A binder for this site had to cover exposed aliphatic and aromatic side chains on several helices while accommodating the charged residues around them. Burying nonpolar surface is generally favorable, but stripping water from a charge is costly unless a partner takes its place. The target was a DUF4760 domain-containing protein from Cyanophyceae.

Target sequence: MNWLETTAQLSQIAGVVSVIFAALSIRSNTRLSKRQWNVDTYNLYSERHQKAVENFPNNAFYNRFDDSQLPPRSPELTAAVRRYLFVIQSVDYLAYQKYLDASIWNVWRKDMQRTLRCQLIYREWPDLKQDFIEFESFTQFVEQSFQNAEKGDSNTDSP

Starting minibinder, 83 residues: DDFREELKSKDDIFDRAFFLFKELNKADKNNDKEGLKEALDAVADVLSDHYDSDFVDKAVSSVDYDDIDDMVLAAAAFIFLLL

Modelled complex:
């Protein structure tokens, strides 16, 4: 038996295993595989989220009630918001299909709701909603986040 | 066929990934194993532009095509790698 050929075959299999292991760890249902999947999913989401929002203008997150301080609409800004919405939609899909632990999803859902409350997302959503219409759970989640922002932010009178 | 042509018409990687997510969702809702296989194969083709194609082919070949949940999870994870 040629050990060099066997070693080369094992190296190719190891490459395949590394990608699939991260993706299918929940399916194996072992405690280690499930923890690794949660860590890998958290890290991937965090990176994609940070990358998506880095294209948002700084004042997008400041003006919860007044869109007069938002930059003008532009194709580039609308595309950045669409990319952000796709990132959070992909995580919502995994949660809706029960591939995420409910306790992890609860934490992320609250974080996403905070970001969705910014006025930029609210302004851009009517034109972008049609792209996501097939994902009813996601569109309801986005619109519920808007309703909570309007109620919570409109009653910010000082004591 | 029309599916592949529409996929090729998208020049942005996010648009391609989003289209694939829509097709994955449609096939999953309908328990359409052939549609899931087609979606998974299409995601693998797009991944081959960013990863070694032999690696991607081996990843796809390890998926259990008789298990709907396995195909859905694999396709979704592959789409995550595109984003």

All structures and outcomes were computed rather than measured, with each effect judged by comparing the modelled interfaces of two designs.

The starting binder relied on two helices. From helix 2, Phe18 and Phe21 lay against an aromatic patch that included target Phe86 and Phe135, while Asp15 paired with target Arg82. From helix 5, Leu73 met target Trp37 and Tyr99, and Phe80 met target Leu44. Each round mutated the template, meaning the best design so far.

Round 1 introduced Asp67Gln/Leu81Ile, which was predicted to be harmless but no improvement. Binder position 67 had no lasting target contact in either form. Leu81 had only grazed target Arg48, whereas isoleucine packed against target Val16, Val19 and Ile20 and made a backbone hydrogen bond to Arg48. The added contacts brought no evident advantage, and the starting design remained the template.

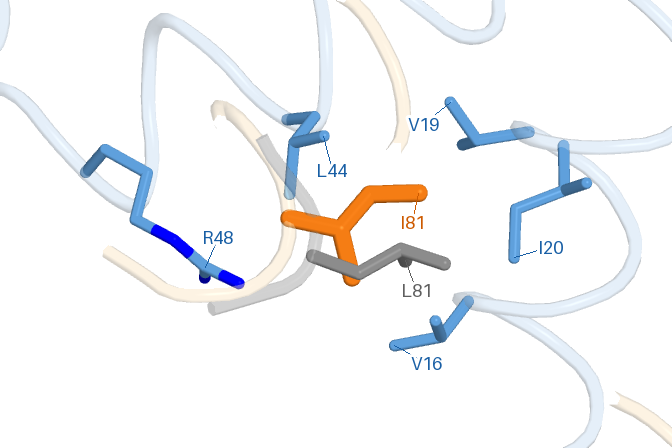
Leu81Ile is shown near target Val16, Val19, Ile20 and Arg48, with the old side chain gray, the new one orange and target residues blue. Here and below, any dashes link polar atoms that lie close in one sampled model; the text follows the consensus of the predictions, so the two can differ.

In round 2, Ala17Lys/Leu24Phe was expected to hurt. Binder Ala17 had rested on target Phe86, and Leu24 on target Tyr93, but the mutant could not be placed reliably. A long, charged lysine may have fitted poorly against the ring, or phenylalanine may have crowded its neighbors. Neither was kept.

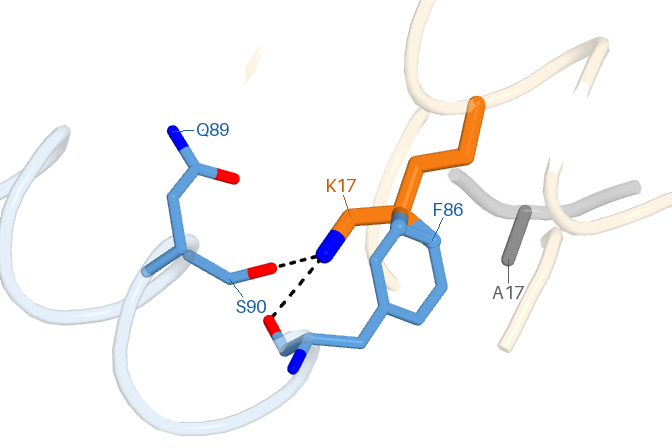
Ala17Lys is shown beside target Phe86, Gln89 and Ser90.

Leu73Asn/Leu83Gln, in round 3, gave a predicted loss and was discarded. Binder Leu73 had lain among target Ala23, Leu24, Trp37 and Tyr99, and the terminal Leu83 against target Phe86. No dependable arrangement emerged for the mutant. Both mutations put polar amides where hydrocarbon had met largely nonpolar surface, a plausible cost at either position.

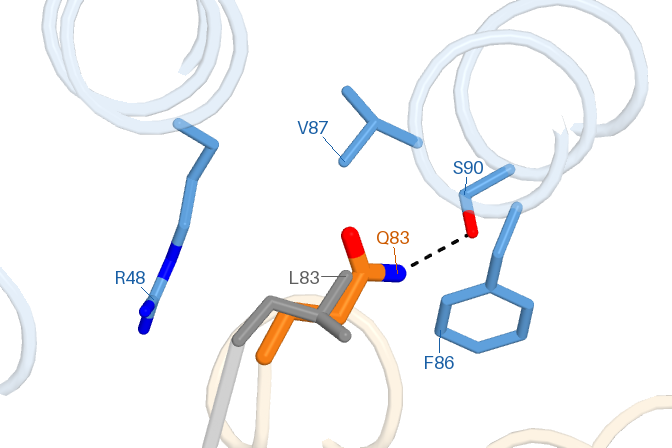
Leu83Gln is shown with target Arg48, Phe86, Val87 and Ser90.

Round 4 made Phe21Met/Phe80Met, and the predicted effect was positive. Binder Met21 kept the ring's target partners, Phe86, Ser90, Tyr93 and Phe135. Met80 stayed on target Leu44 and reached Leu94, giving up Ser90, Val91 and a backbone hydrogen bond to Arg48. Methionine is nonpolar but flexible, and may have settled more easily than a rigid ring at one or both sites. The pair entered the template.

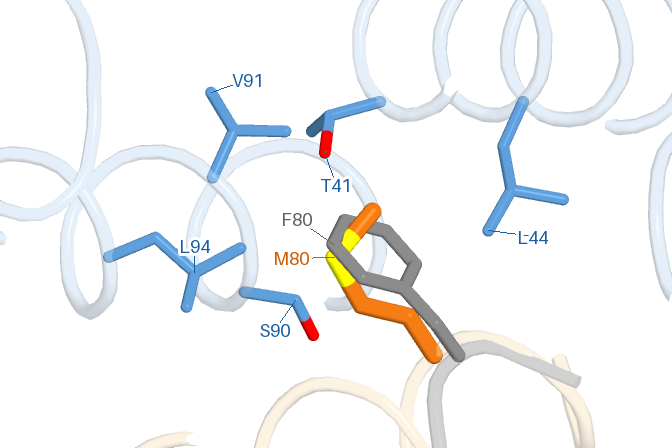
Phe80Met is shown among target Leu44, Ser90, Val91 and Leu94.

With Phe14Tyr/Leu81Lys in round 5, predicted affinity was far lower, so the template stood. Binder Phe14 had touched target Arg83 and Phe86, while Leu81 by now covered target Val16, Ile20 and Leu44. The mutant's position was uncertain. A positive charge on that greasy patch, close to target Arg48, seemed the likelier problem, though this round could not separate the mutations.

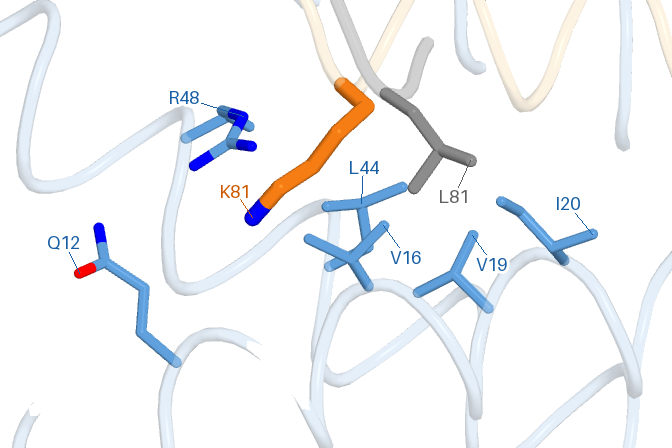
Leu81Lys is shown near target Val16, Ile20, Leu44 and Arg48.

Round 6 tried Phe18Trp/Leu83Glu, which was predicted to be harmful. Binder Phe18 had nestled among target Phe86, Asp131, Phe132 and Phe135, and Leu83 against target Phe86 and Val87. With no trustworthy model of the new complex, excess bulk at 18 and a charge on nonpolar surface at 83 both remained possible causes. Both mutations were dropped.

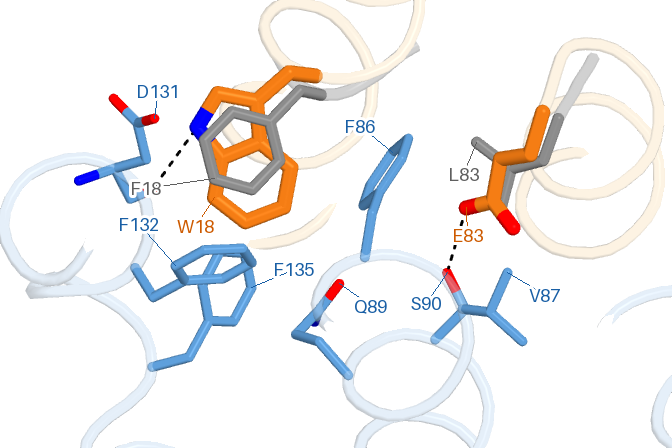
Phe18Trp/Leu83Glu is shown with target Phe86, Val87, Asp131, Phe132 and Phe135.

Asn25His/Ser53Ala/Leu73Met/Leu83Val followed in round 7 and was expected to help. Binder His25 kept asparagine's packing on target Tyr93 and Phe135, though not its hydrogen bond to the Glu134 backbone. Met73 held target Trp37 and Tyr99 but left Ile26. Val83 stayed on target Phe86 and added a backbone hydrogen bond to target Lys51, while binder position 53 made no stable contact. Elsewhere, hydrogen bonds were both gained and lost, so no single change explained the result. All four were carried forward.

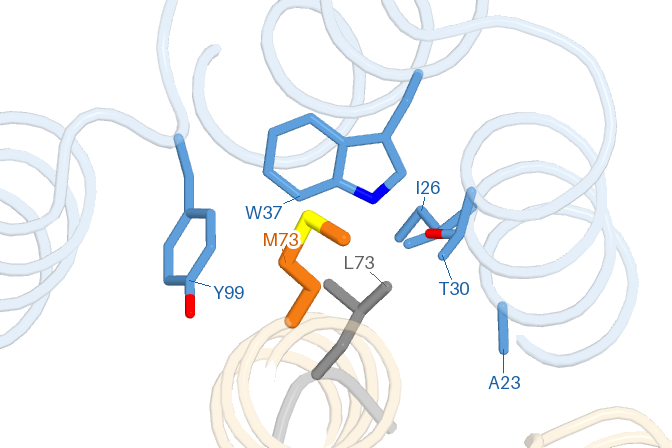
Leu73Met is shown beside target Ile26, Trp37 and Tyr99.

For Met21Ile/Leu81Phe in round 8, the predicted effect was strongly negative. Binder Met21 had fitted among target Phe86, Ser90, Tyr93 and Phe135, and Leu81 had touched target Val19. The mutant found no convincing placement and was set aside. Isoleucine branches next to the backbone and may have been unable to follow methionine's path, although the larger ring at 81 could have contributed.

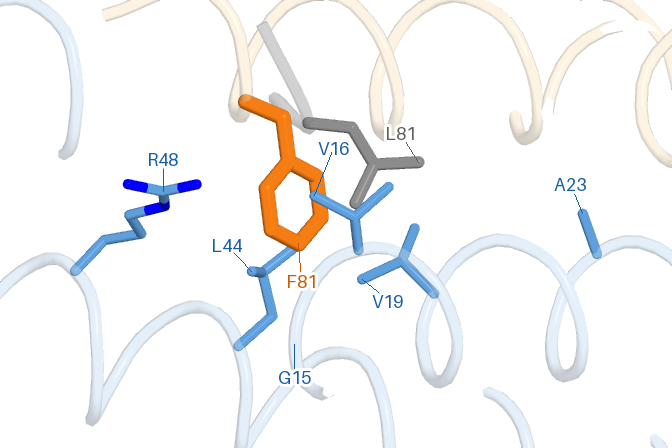
Leu81Phe is shown near target Val16, Val19, Leu44 and Arg48.

Round 9, Met21Leu/Leu24Ile, produced a large predicted loss. Binder Leu21 retained target Tyr93 and Phe135 but lost Phe86 and Ser90, and binder Met80 also came off Phe86. Position 24 only brushed target Tyr93 before and after. Together with round 8, this suggested that branched aliphatic side chains suited position 21 poorly, despite being as greasy as methionine. The template was unchanged.

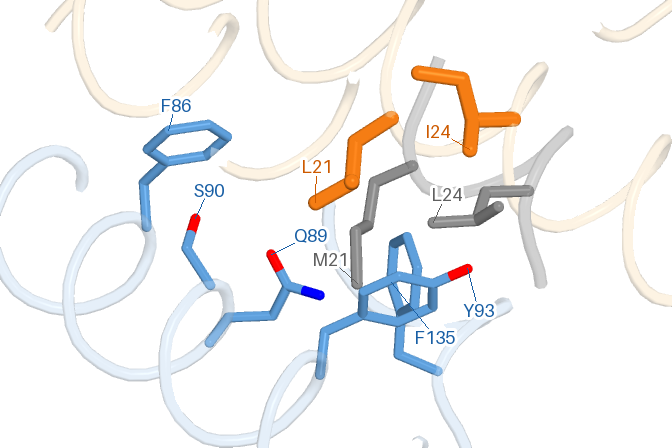
Met21Leu/Leu24Ile is shown with target Phe86, Ser90, Tyr93 and Phe135.

In round 10, Phe14His/Asp15Phe/Phe78Leu/Ile79Asp was predicted to be very harmful and was not adopted. It removed the charge through which binder Asp15 paired with target Arg82, and put a carboxylate where Ile79 had met target Phe86. Binder Phe14 had leaned on target Arg83, while Phe78 had no consistent partner. The new complex was too uncertain to interpret, but either charge change could have been costly.

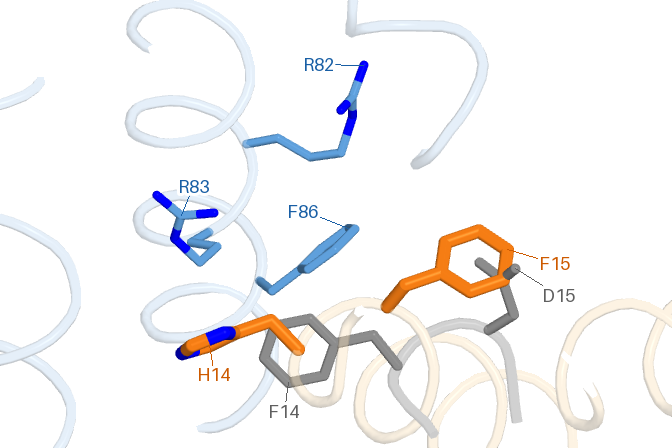
Phe14His/Asp15Phe is shown beside target Arg82, Arg83 and Phe86.

Round 11 combined Tyr51Phe/Leu81Phe, and predicted affinity was about the same. Binder position 51 lost its contact with target Val16. Phe81 covered both that valine and target Val19, but lacked leucine's backbone hydrogen bond to target Arg48. Neither mutation was retained. Since a ring at 81 was tolerated here, Met21Ile became the stronger suspect for round 8.

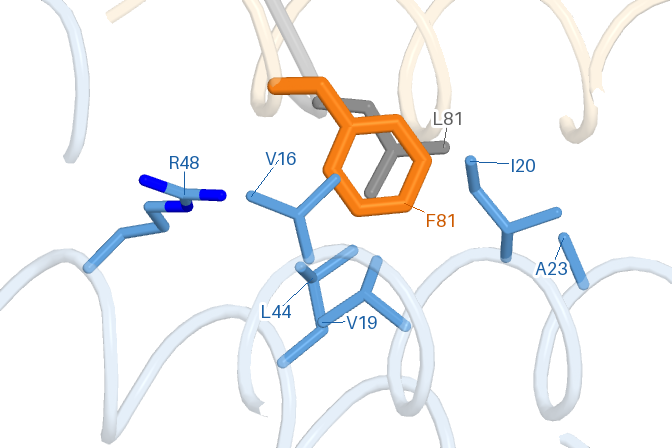
Leu81Phe is shown among target Val16, Val19, Ile20 and Arg48.

Phe14Tyr/Asp70Gln brought a predicted gain in round 12 and joined the template. Binder Tyr14 kept target Arg83 and added Phe86. At binder position 70, a salt bridge to target Arg31 gave way to packing against target Leu24. Exposed salt bridges often contribute little because water competes for both charges, which may have made the exchange affordable. The credit could not be divided, but the acceptance of Tyr14 pointed to Leu81Lys as the trouble in round 5.

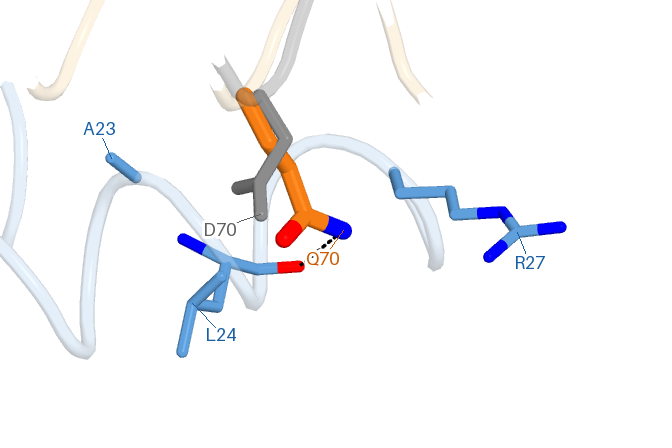
Asp70Gln is shown near target Ala23, Leu24 and Arg27, with the old binder laid onto the new pose.

Round 13 introduced His50Asp/Phe55Ser, which was predicted to be helpful. Binder Phe55, on helix 4, had covered target Ile13, Val16 and Val17, whereas serine scarcely reached Ile13. Asp50 just grazed target Gln9, where histidine had no regular contact. These local changes did not explain the outcome. The binder may have reseated itself, since its Ala59 now met target Ile20 and its His25 hydrogen-bonded to the backbone of target Glu134, although its Lys22 lost a salt bridge to that glutamate. Both mutations were kept.

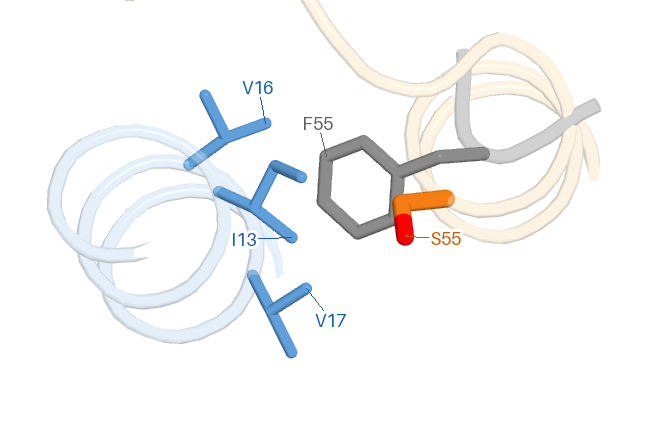
Phe55Ser is shown beside target Ile13, Val16 and Val17.

The predicted effect of Asp11Glu/Ala74Leu, in round 14, was neutral. Binder loop position 11 had no persistent contact either way. Ala74 had lightly touched target Ile20, and leucine packed on target Ala23 instead. There appeared to be room for a larger side chain but little reward for it, and the template stayed as it was.

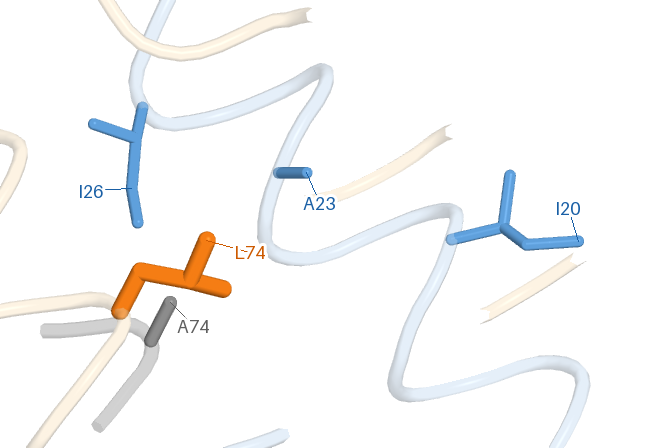
Ala74Leu is shown with target Ile20, Ala23 and Ile26.

Round 15 tested Lys58Leu/Leu81Lys, and predicted affinity was lower. Binder Leu58 only skimmed target Ile20, where lysine had made no steady contact. Lys81 kept target Leu44 and the backbone bond to Arg48, and hydrogen-bonded to target Ser18, but left Val16. Hydrogen bonds from binder Tyr51 to target Arg48 and from the binder Ala76 backbone to target Tyr45 also disappeared. The new polar contact apparently did not repay these losses, and the pair was rejected.

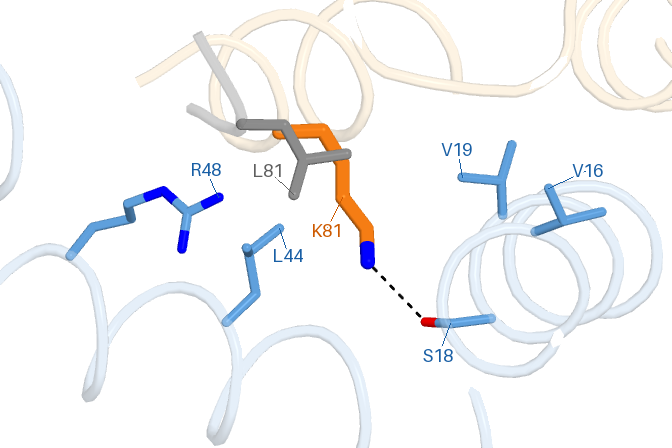
Leu81Lys is shown near target Val16, Ser18, Leu44 and Arg48.

In round 16, Tyr14Val/Val63Ala/Asp64Glu/Leu81Tyr was expected to hurt badly. Binder Val14 held target Arg83 but no longer reached Phe86, and farther along helix 2, Lys22 and His25 lost their hydrogen bonds to the target backbone. The other changes looked milder: Ala63 settled on target Leu24, Glu64 preserved the salt bridge to target Arg27, and Tyr81 spread onto target Gly15 and Val19 while losing the backbone bond to Arg48. Removing the ring at 14 may have loosened helix 2, but that mutation was not isolated. None was carried forward.

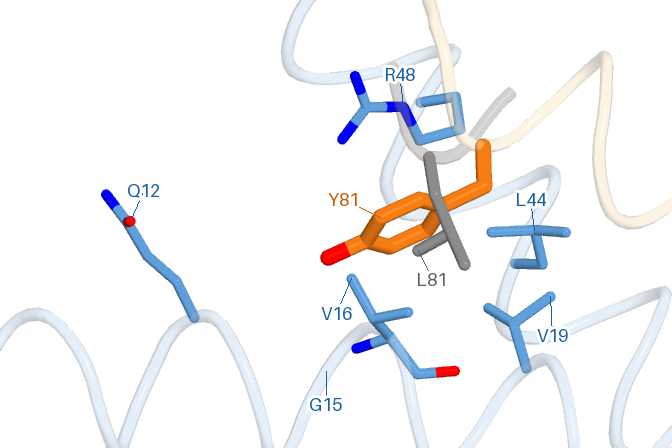
Leu81Tyr is shown among target Gly15, Val16, Val19, Leu44 and Arg48.

Phe18Arg/Ser62Leu, in round 17, had a negative predicted effect and was left out. Binder Phe18 had packed against target Arg82, Phe86 and Phe132, all of which arginine abandoned for a salt bridge with target Asp131. Binder Ser62 had rested on target Leu24, whereas leucine hardly reached target Ile20. The ion pair was probably a poor substitute for aromatic packing, though position 62 may have shared the blame.

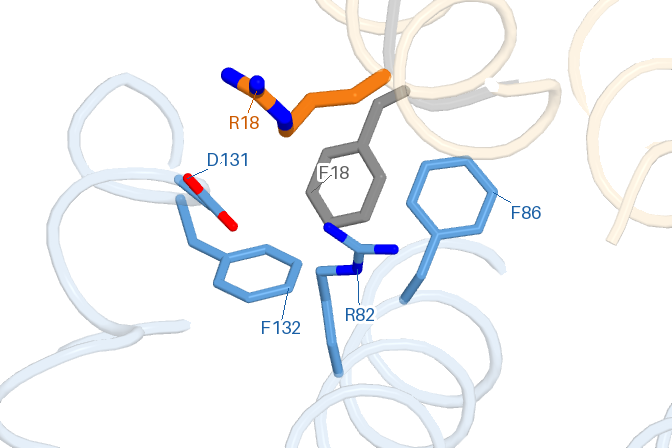
Phe18Arg is shown with target Arg82, Phe86, Asp131 and Phe132.

Round 18 made Ala77Leu/Leu81Lys, for a large predicted loss. Binder Ala77 had sat on target Val19, and the longer leucine reached target Ala22 and Trp37 instead. Lys81 traded target Val16 for Val19 and brought its charge close to target Arg48. As in round 15, binder Tyr51 and Ala76 lost their hydrogen bonds. Charge repulsion and added bulk may both have displaced helix 5, and the template was retained.

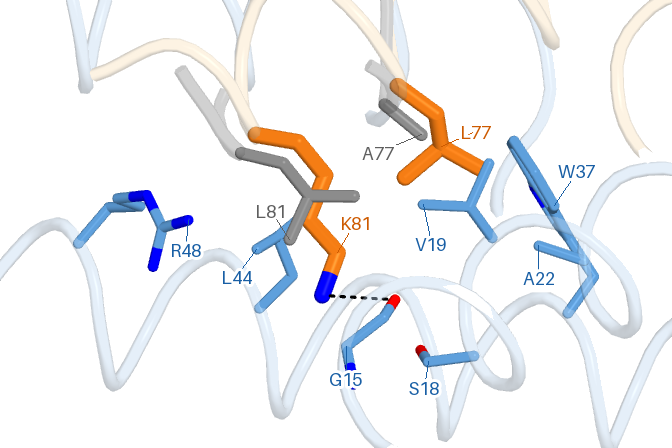
Ala77Leu/Leu81Lys is shown near target Val19, Ala22, Trp37, Leu44 and Arg48.

The best design overall was the template from round 13, predicted to be far better than the start. It carried Phe14Tyr/Phe21Met/Asn25His/His50Asp/Ser53Ala/Phe55Ser/Asp70Gln/Leu73Met/Phe80Met/Leu83Val.

Final sequence: DDFREELKSKDDIYDRAFFLMKELHKADKNNDKEGLKEALDAVADVLSDDYDADSVDKAVSSVDYDDIDQMVMAAAAFIMLLV

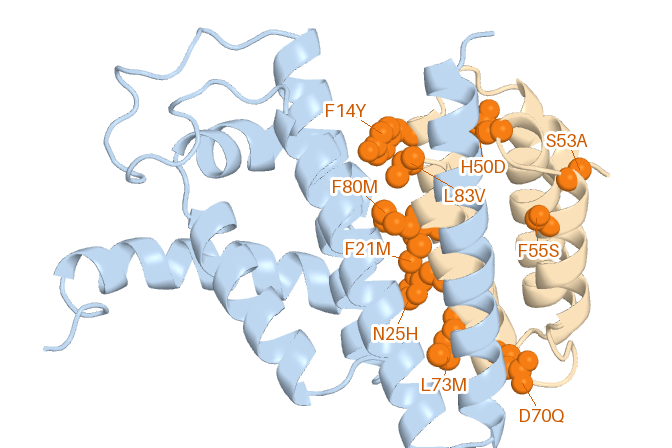
The whole final complex is shown with the target pale blue, the binder pale orange and the side chains that differ from the start as orange spheres.

On helix 2, the predictions favored close nonpolar coverage of target Phe86 and its aromatic neighbors. That meant tyrosine or phenylalanine at binder position 14, a small alanine at 17, phenylalanine at 18 and flexible methionine at 21. Polar contacts bordered this patch, with binder Asp15 paired with target Arg82, and binder Lys22 and His25 bonded to the target backbone at Asp131 and Glu134.

On helix 5, they favored methionine at 73 against target Trp37 and Tyr99, methionine at 80 against target Leu44, Tyr45 and Phe86, and nonpolar residues at 79, 81 and the terminal position 83. Position 81 accepted leucine, isoleucine or, in one pairing, phenylalanine. The best model also held hydrogen bonds from the binder backbone to target Tyr45, Arg48 and Lys51.

The predictions disfavored every design with lysine at 81, a branched aliphatic residue at 21, or a polar or charged replacement at 17, 18, 73, 79 or 83. Because mutations always came in groups, these preferences remained inferences. Overall, the modelled site favored side chains that fitted its nonpolar surfaces, with charges kept to the rim, and extra contacts alone did not ensure a predicted gain.